A minibinder against a GbsR/MarR family transcriptional regulator from Nocardioides

The starting design is a helical minibinder of 63 residues, modelled against a GbsR/MarR family transcriptional regulator from Nocardioides, possibly one domain of the full protein. All structures and outcomes here are computed predictions and may not hold for real binding.

Target sequence: MISEDRLHAAVERVGMTLESVGMSRMSARVFAYVLAEDSDRYTARELAEGLRASPAAISGAVRALVDARLLIRERAPGGGRGDIFRVVDDDVWATILSARIPLIEHLQKAVGEAVEMLDDGSPGRRRLEQTRDFFEFSQQDMAGMPARWAAYQRNRPR

Starting design: SPGSIDGDLYEQIKPLLNIFKDLVKKGKLPKSVVKKLLSNKKMKAFANLFPGISEDPFYKEVN

Here is the predicted structure of the unmutated complex.
């Protein structure tokens, strides 16, 4: 059993790391909480109580995490009010990696469409072509990362 | 590095926003086209998670 103080310390430490890569503070705290806490599902009330945060702050944070597919929202059993929030799967890092890849793919497509709207050889077109090429280069590393992570986990000593 | 996939997502997207901003300012690309290109469920979801994106003045102006 993790003490309340140890849980809060873990949540704050993980949350600060997520903030340092640009995630909003409350979304980072909620995600850190679900990583460190022993349950696999939560109500908004449980999250607010566990994080000592307002219901409004929790509502905004869980919405952002669900929209980014870092959490799953489900209806409460029995037709009750309030939704249940749970982790997507046991491997949270595979979830994080998988969530970012489609965004970069979308941006590459959007840049490609913009390229086609600009005159051949124009400076703006060249800059967008370079940006498209950069996203393509970056995607090659990202696309293989979930599989490399899964292989790494299978080969770990017990 | 600003181009690192491991780093702050906003730092990776900001150069693209700056290129679109310049093209709109110069009349080479309509603002409405940029809005359509950036309008996406994934982009909105990540803008909500990463305040650098949602608070970027050009992103706000377009959306």
């Amino acid at each position: 059993m993790i003490s309340e103080d140890r849980l809060h310390a873990a949540v704050e430490r993980v949350g600060m790391t997520l903030e340092s890569v640009g995630m909003s503070r409350m979304s980072a705290r909620v995600f850190a909480y679900v990583l460190a806490e022993d349950s696999d599902r939560y109500t908004a009330r449980e999250l607010a109580e566990g994080l000592r945060a307002s219901p409004a702050a929790i509502s905004g944070a869980v919405r952002a995490l669900v929209d980014a597919r870092l959490l799953i929202r489900e209806r409460a059993p029995g037709g009750g009010r309030g939704d249940i929030f749970r982790v997507v799967d046991d491997d949270v890092w595979a979830t994080i990696l998988s969530a970012r890849i489609p965004l970069i793919e979308h941006l590459q497509k959007a840049v490609g469409e913009a390229v086609e709207m600009l005159d051949d050889g124009s400076p703006g077109r060249r800059r967008l072509e370079q940006t498209r090429d950069f996203f393509e280069f970056s995607q090659q590393d990202m696309a293989g990362m979930p599989a490399r992570w899964a292989a790494y986990q299978r080969n770990r000593p017990r | 590095s600003p181009g690192s996939i491991d780093g702050d997502l906003y730092e990776q997207i900001k150069p693209l926003l700056n290129i679109f901003k310049d093209l709109v300012k110069k009349g080479k690309l309509p603002k409405s086209v940029v809005k359509k290109l950036l309008s996406n469920k994934k982009m909105k979801a990540f803008a909500n998670l990463f305040p650098g994106i949602s608070e970027d003045p050009f992103y706000k102006e377009v959306n």

Binder helix 1 lays Leu9, Ile13, Leu16, Ile19, Phe20 and Leu23 along a largely nonpolar target surface that includes Leu103, Leu107, Val111, Leu128 and Phe135. Helix 2 rests against target His106, Ala110, Ala114 and Met117. Helix 3 reaches target Ala64, Leu65, Ala68 and Leu103, and the residues after it meet target Gly22 to Ser24. Each variant is made from the best design so far, called the working design, and compared with it. Substituted residues always belong to the binder.

(1) Histidine in place of Ile5 and glutamine in place of Ile19, both in helix 1, are predicted to leave binding about the same. His5 only grazes target Arg100, losing the backbone hydrogen bond made by Ile5. Gln19 still lies against target Arg127 and Leu128, and its amide adds a hydrogen bond to Thr131. Gain and loss may cancel, and neither substitution is kept.

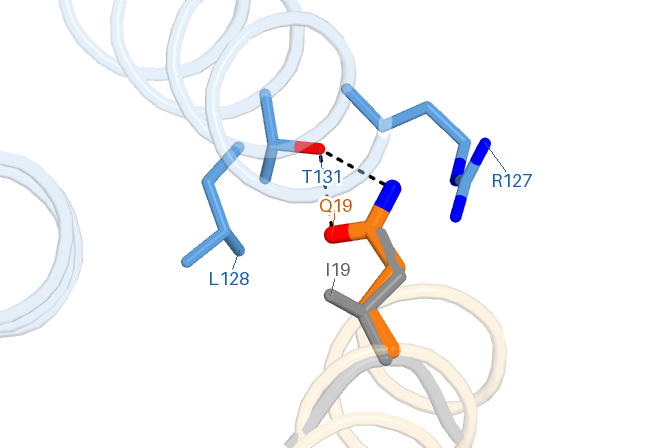
Glutamine in place of Ile19 beside target Arg127, Leu128 and Thr131, with the old side chain gray, the new one orange and target residues blue. Dashes in these pictures mark polar contacts in a single prediction; the text counts only contacts that most of the models share.

(2) With arginine in place of both Leu37 (helix 2) and Phe46 (helix 3), predicted binding falls sharply. Leu37 covers target Ala110, Glu113 and Ala114, while Phe46 sits among target Ala68, Ala99, Arg100 and Leu103. The variant has no reliable modelled placement. Burying charge at either site is plausibly costly, and the variant is discarded.

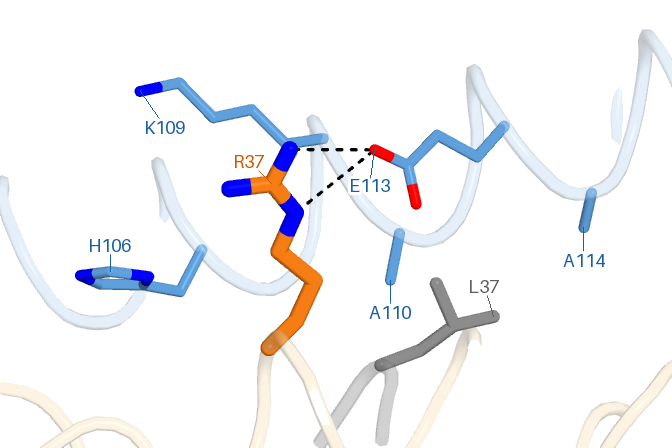
Arginine in place of Leu37, with target His106, Lys109, Ala110, Glu113 and Ala114.

(3) The variant with tyrosine in place of Gln12 (helix 1) and tryptophan in place of Leu49 (helix 3) shows reduced predicted binding. Gln12 only skims target Arg100 and Phe135, whereas Leu49 fits against target Ala64, Leu65 and Ala68. Tryptophan may be too bulky there, but the variant's position is uncertain and tyrosine could also contribute. Neither is retained.

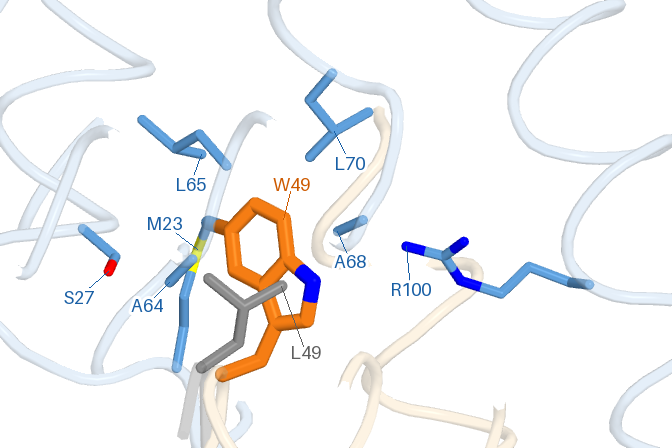
Tryptophan in place of Leu49, with target Met23, Ser27, Ala64, Leu65, Ala68, Leu70 and Arg100.

(4) Given arginine in place of loop residue Lys28 and tyrosine in place of Phe46, the binder is expected to bind about as well as before. Position 28 remains peripheral, near target Leu118. Tyr46 keeps the ring against target Ala68, Arg100 and Leu103 and adds hydrogen bonding to the backbone of Ala99 and Arg100. The hydroxyl appears tolerated without net benefit, and the working design stands.

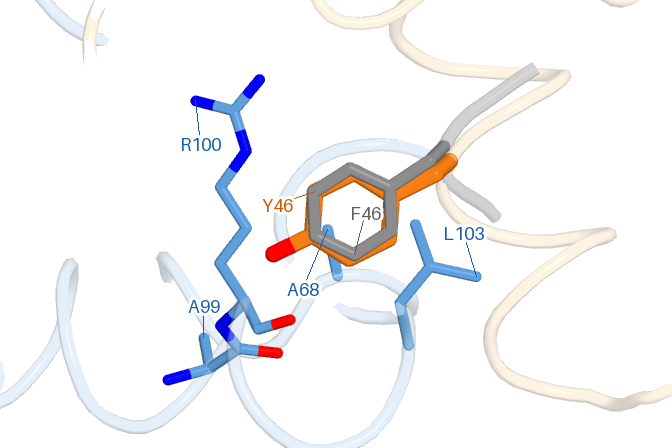
Tyrosine in place of Phe46, with target Ala68, Ala99, Arg100 and Leu103.

(5) Aspartate in place of Leu9 (helix 1), with valine in place of Lys28, seems to hurt predicted binding. Leu9 lies against target Arg100 and Leu103, while Lys28 hardly reaches the target. No dependable arrangement emerges for the variant, which is dropped. A short, charged side chain probably replaces leucine's nonpolar surface poorly, even near an arginine.

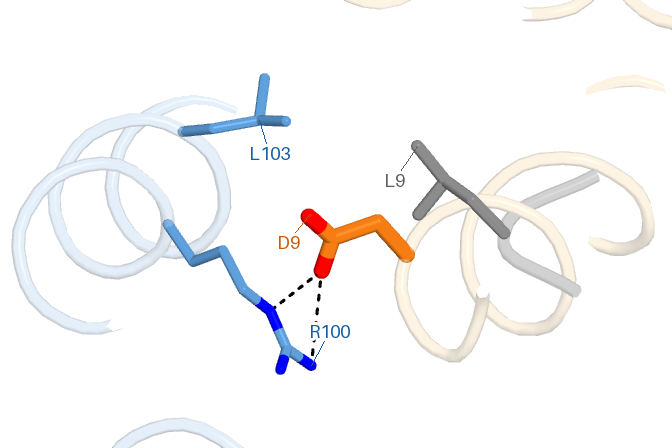
Aspartate in place of Leu9, with target Arg100 and Leu103.

(6) Aspartate in place of Leu9, now with valine in place of Phe46, is predicted to make a poorer binder. Both original residues cover target Arg100 and Leu103, so two smaller side chains may leave that patch underfilled, although the new contacts cannot be assigned with confidence. Aspartate recurs from variant 5, which implicates it without isolating it. Both substitutions are set aside.

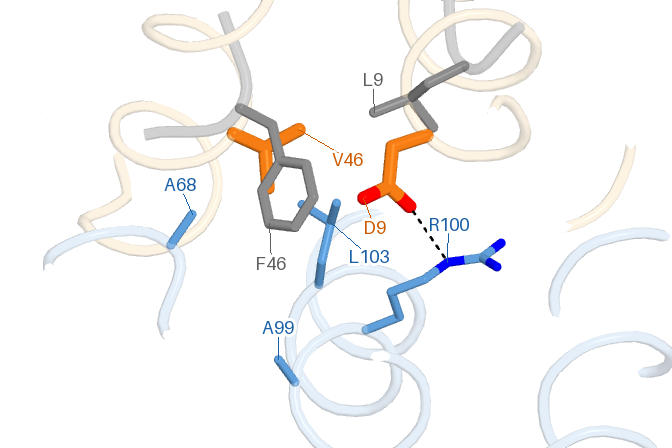
Aspartate in place of Leu9 and valine in place of Phe46, with target Ala68, Ala99, Arg100 and Leu103.

(7) With phenylalanine in place of Leu9 and methionine in place of Gln12, predicted binding is essentially flat. Phe9 keeps target Arg100 and exchanges Leu103 for Ile104 and Met142. Met12 settles against target Ile104, Phe134 and Phe135. These nonpolar gains may be offset in helix 2, where binder Leu37 loses target Glu113 and Ala114. The starting design remains the working design.

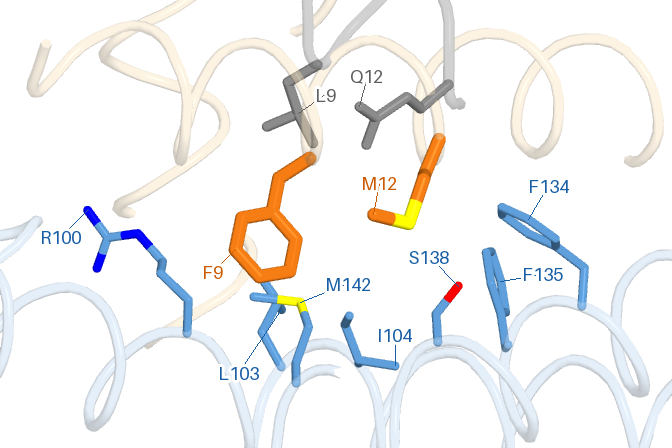
Phenylalanine in place of Leu9 and methionine in place of Gln12, with target Arg100, Leu103, Ile104, Phe134, Phe135, Ser138 and Met142.

(8) The variant with glutamine in place of Phe20 (helix 1) and arginine in place of Leu37 shows greatly reduced predicted binding. Phe20 covers target Ala114 and Leu128, and Leu37 also meets Ala114. The model cannot place this variant reliably, but making both residues polar probably disrupts a shared hydrophobic patch. Arg37 again accompanies a large loss, and neither substitution is kept.

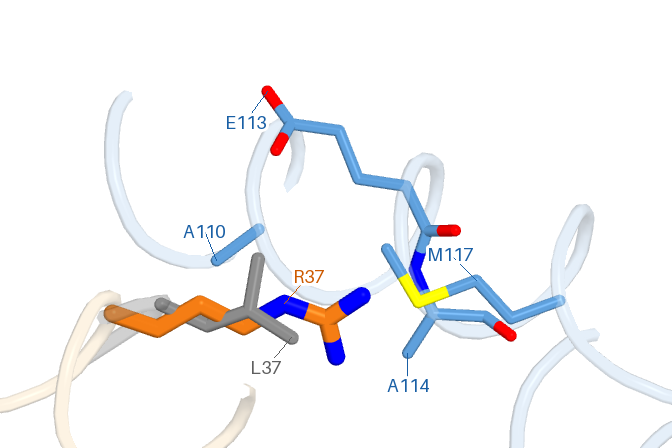
Arginine in place of Leu37, overlaid on the earlier design's pose, with target Ala110, Glu113, Ala114 and Met117.

(9) Given glutamate in place of Asp6 (helix 1) and arginine in place of Lys42 (helix 3), the binder is expected to bind far better. Asp6 only brushes target Val21, whereas the longer Glu6 lies against target Arg100 and forms a salt bridge with it. Arg42 keeps lysine's contacts with target Pro102 and Leu103 and adds a hydrogen bond to the Ala99 backbone, though it remains near the positive Arg69. Greater reach may explain the gain at either position. Both enter the working design.

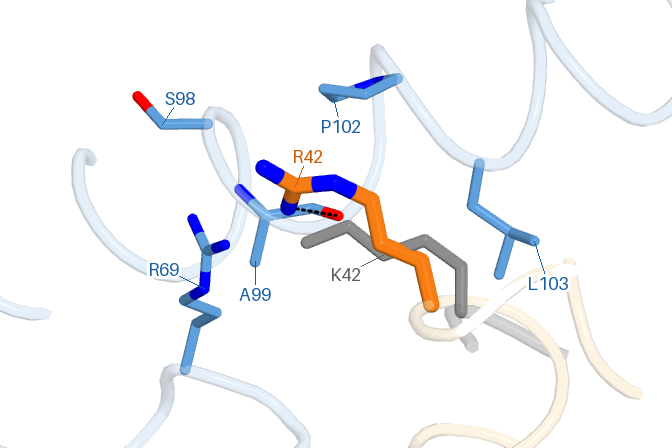
Arginine in place of Lys42, with target Arg69, Ser98, Ala99, Pro102 and Leu103.

(10) Phenylalanine in place of Leu16 (helix 1), with alanine in place of Arg42, seems to hurt predicted binding severely. Phe16 keeps target Phe135 but trades Val111 for Thr131. Ala42 is too short for arginine's hydrogen bond and scarcely reaches target Leu103. The salt bridge from binder Glu6 also disappears, suggesting that the disturbance spreads. The variant is discarded.

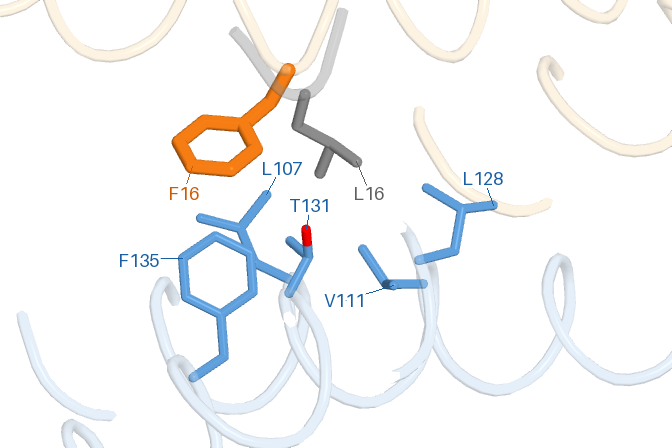
Phenylalanine in place of Leu16, with target Leu107, Val111, Leu128, Thr131 and Phe135.

(11) Lysine in place of Pro2 and tyrosine in place of Phe20, both in helix 1, are predicted to make a poorer binder. Pro2 rests on target Trp93, while Lys2 merely skirts target Val21. Tyr20 meets target Leu128 as phenylalanine does. Losing the proline contact is a plausible cause, although binder Arg42 also loses its hydrogen bond. The working design is unchanged.

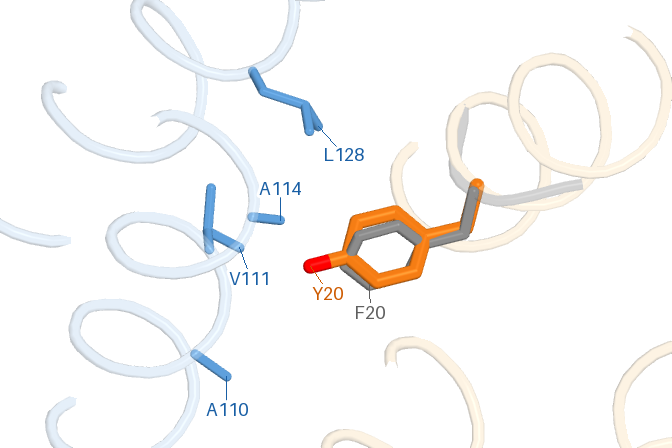
Tyrosine in place of Phe20, with target Ala110, Val111, Ala114 and Leu128.

(12) With arginine in place of Gln12 and tyrosine in place of Phe20, predicted binding rises. Arg12 keeps glutamine's contacts with target Phe134 and Phe135 and extends to Thr131, its long chain and flat guanidinium group plausibly suiting the aromatic surface. Tyr20 stays on target Leu128. Because tyrosine also appears in variant 11, arginine is the likelier source of the gain, though it is not tested alone. Both are carried forward.

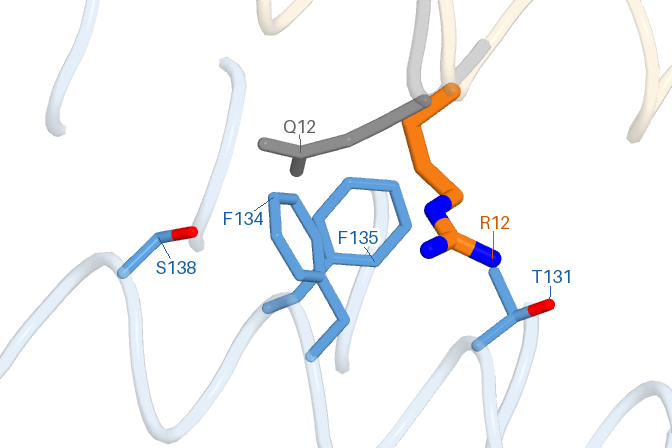
Arginine in place of Gln12, with target Thr131, Phe134, Phe135 and Ser138.

(13) The variant with glutamine in place of Lys41 and valine in place of Ala45, both in helix 3, shows reduced predicted binding. Gln41 removes a positive charge near target Arg69 but makes no lasting contact. Val45 meets target Asp67 and Ala68 as alanine does, while binder Phe46 loses target Arg100 and binder Leu49 loses target Leu65. The branched side chain may push the helix outward. Neither is retained.

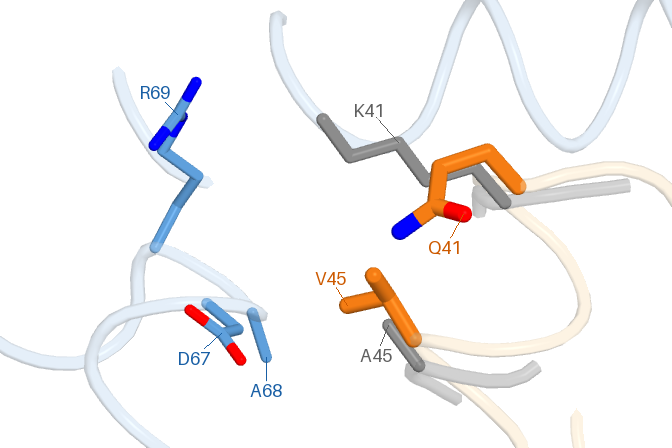
Valine in place of Ala45 and glutamine in place of Lys41, with target Asp67, Ala68 and Arg69.

(14) Given methionine in place of loop residue Leu29 and alanine in place of Pro51 (helix 4), the binder is expected to bind far worse. Leu29 fits against target Ala114, Met117 and Leu118, whereas Met29 only grazes Ala114 and Leu128. Ala51 exchanges proline's packing on target Ser24 for a backbone hydrogen bond. Looser packing and a more flexible backbone may both contribute, and the variant is dropped.

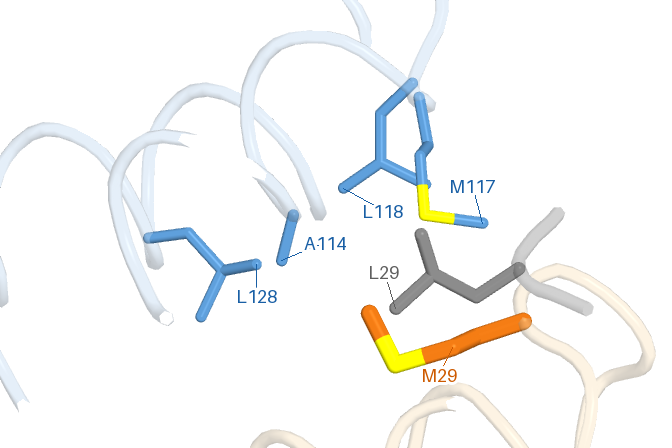
Methionine in place of Leu29, with target Ala114, Met117, Leu118 and Leu128.

(15) Valine in place of Ile13 (helix 1), with leucine in place of Ala45, seems to hurt predicted binding greatly. The shorter Val13 almost loses target Leu107, on which isoleucine rests. Leu45 keeps target Asp67 but not Ala68, consistent with the crowding suggested by variant 13. One site may be underfilled and the other overfilled. The working design stands.

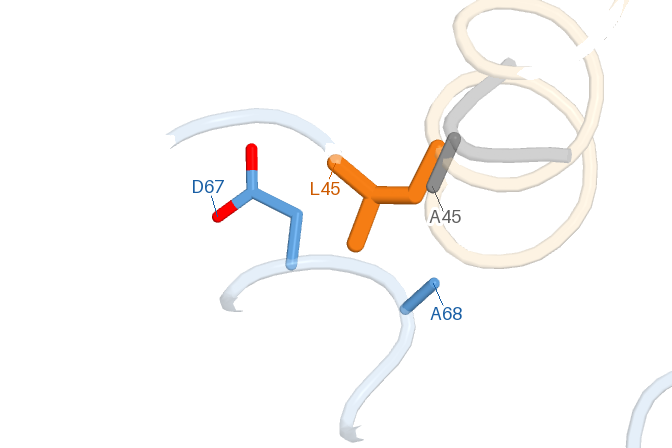
Leucine in place of Ala45, with target Asp67 and Ala68.

(16) Leucine in place of Glu6 and arginine in place of Leu23, both in helix 1, are predicted to make a much poorer binder. Leucine cannot form the salt bridge with target Arg100, and arginine brings charge to a position that rests on target Leu118 and Leu128. Either could account for the loss, since the variant's placement is unresolved. Neither is kept.

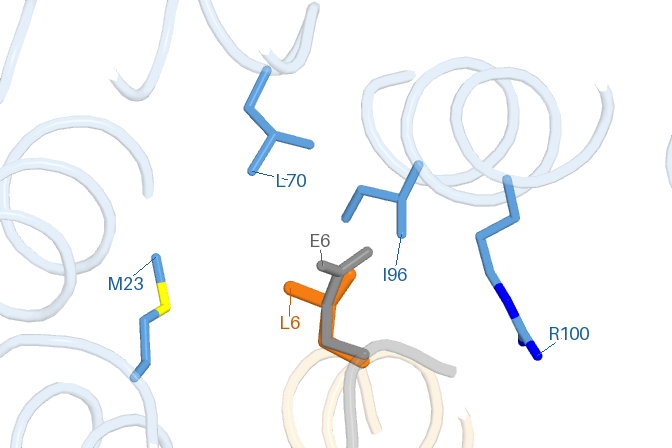
Leucine in place of Glu6, with target Met23, Leu70, Ile96 and Arg100.

The best design overall is variant 12, which carries Glu6, Arg12, Tyr20 and Arg42. Its interface is modelled with confidence, and it is predicted to bind far better than the starting design.

Final design: SPGSIEGDLYERIKPLLNIYKDLVKKGKLPKSVVKKLLSNKRMKAFANLFPGISEDPFYKEVN

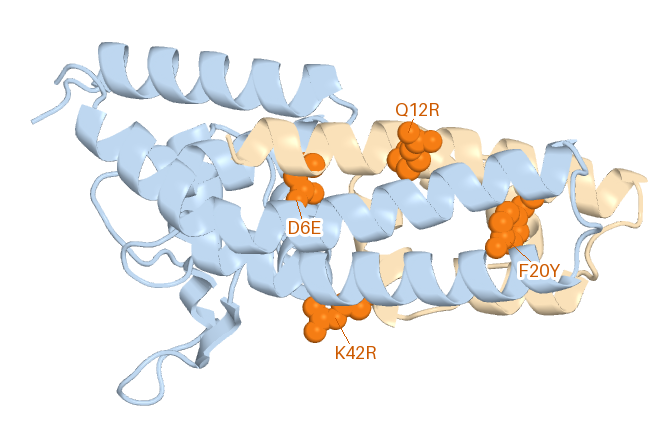
The final complex, with the target pale blue, the binder pale orange and the side chains that differ from the start shown as orange spheres.

Because every variant pairs two substitutions, preferences at single positions are inferences. The predictions favor a continuous nonpolar face on the binder: Leu9 on target Arg100 and Ile104, Ile13 on Leu107, Leu16 on Val111, an aromatic residue at 20 and Leu23 on Leu128, Leu29 on Met117, and Leu37 on Ala110. In helix 3 they favor a small residue at 45 against target Asp67 and Ala68, an aromatic ring at 46 on Leu103, and leucine at 49 on Ala64 and Leu65. Both prolines that are tested, at 2 and 51, appear worth keeping.

Around this face, the predictions favor long charged side chains: glutamate at 6 to pair with target Arg100, arginine at 12 over Phe134 and Phe135, and arginine at 42 along Pro102 and Leu103. They disfavor charge at nonpolar positions 9, 23, 37 and 46, shorter side chains at 13 and 42, and added bulk at 16, 45 and 49.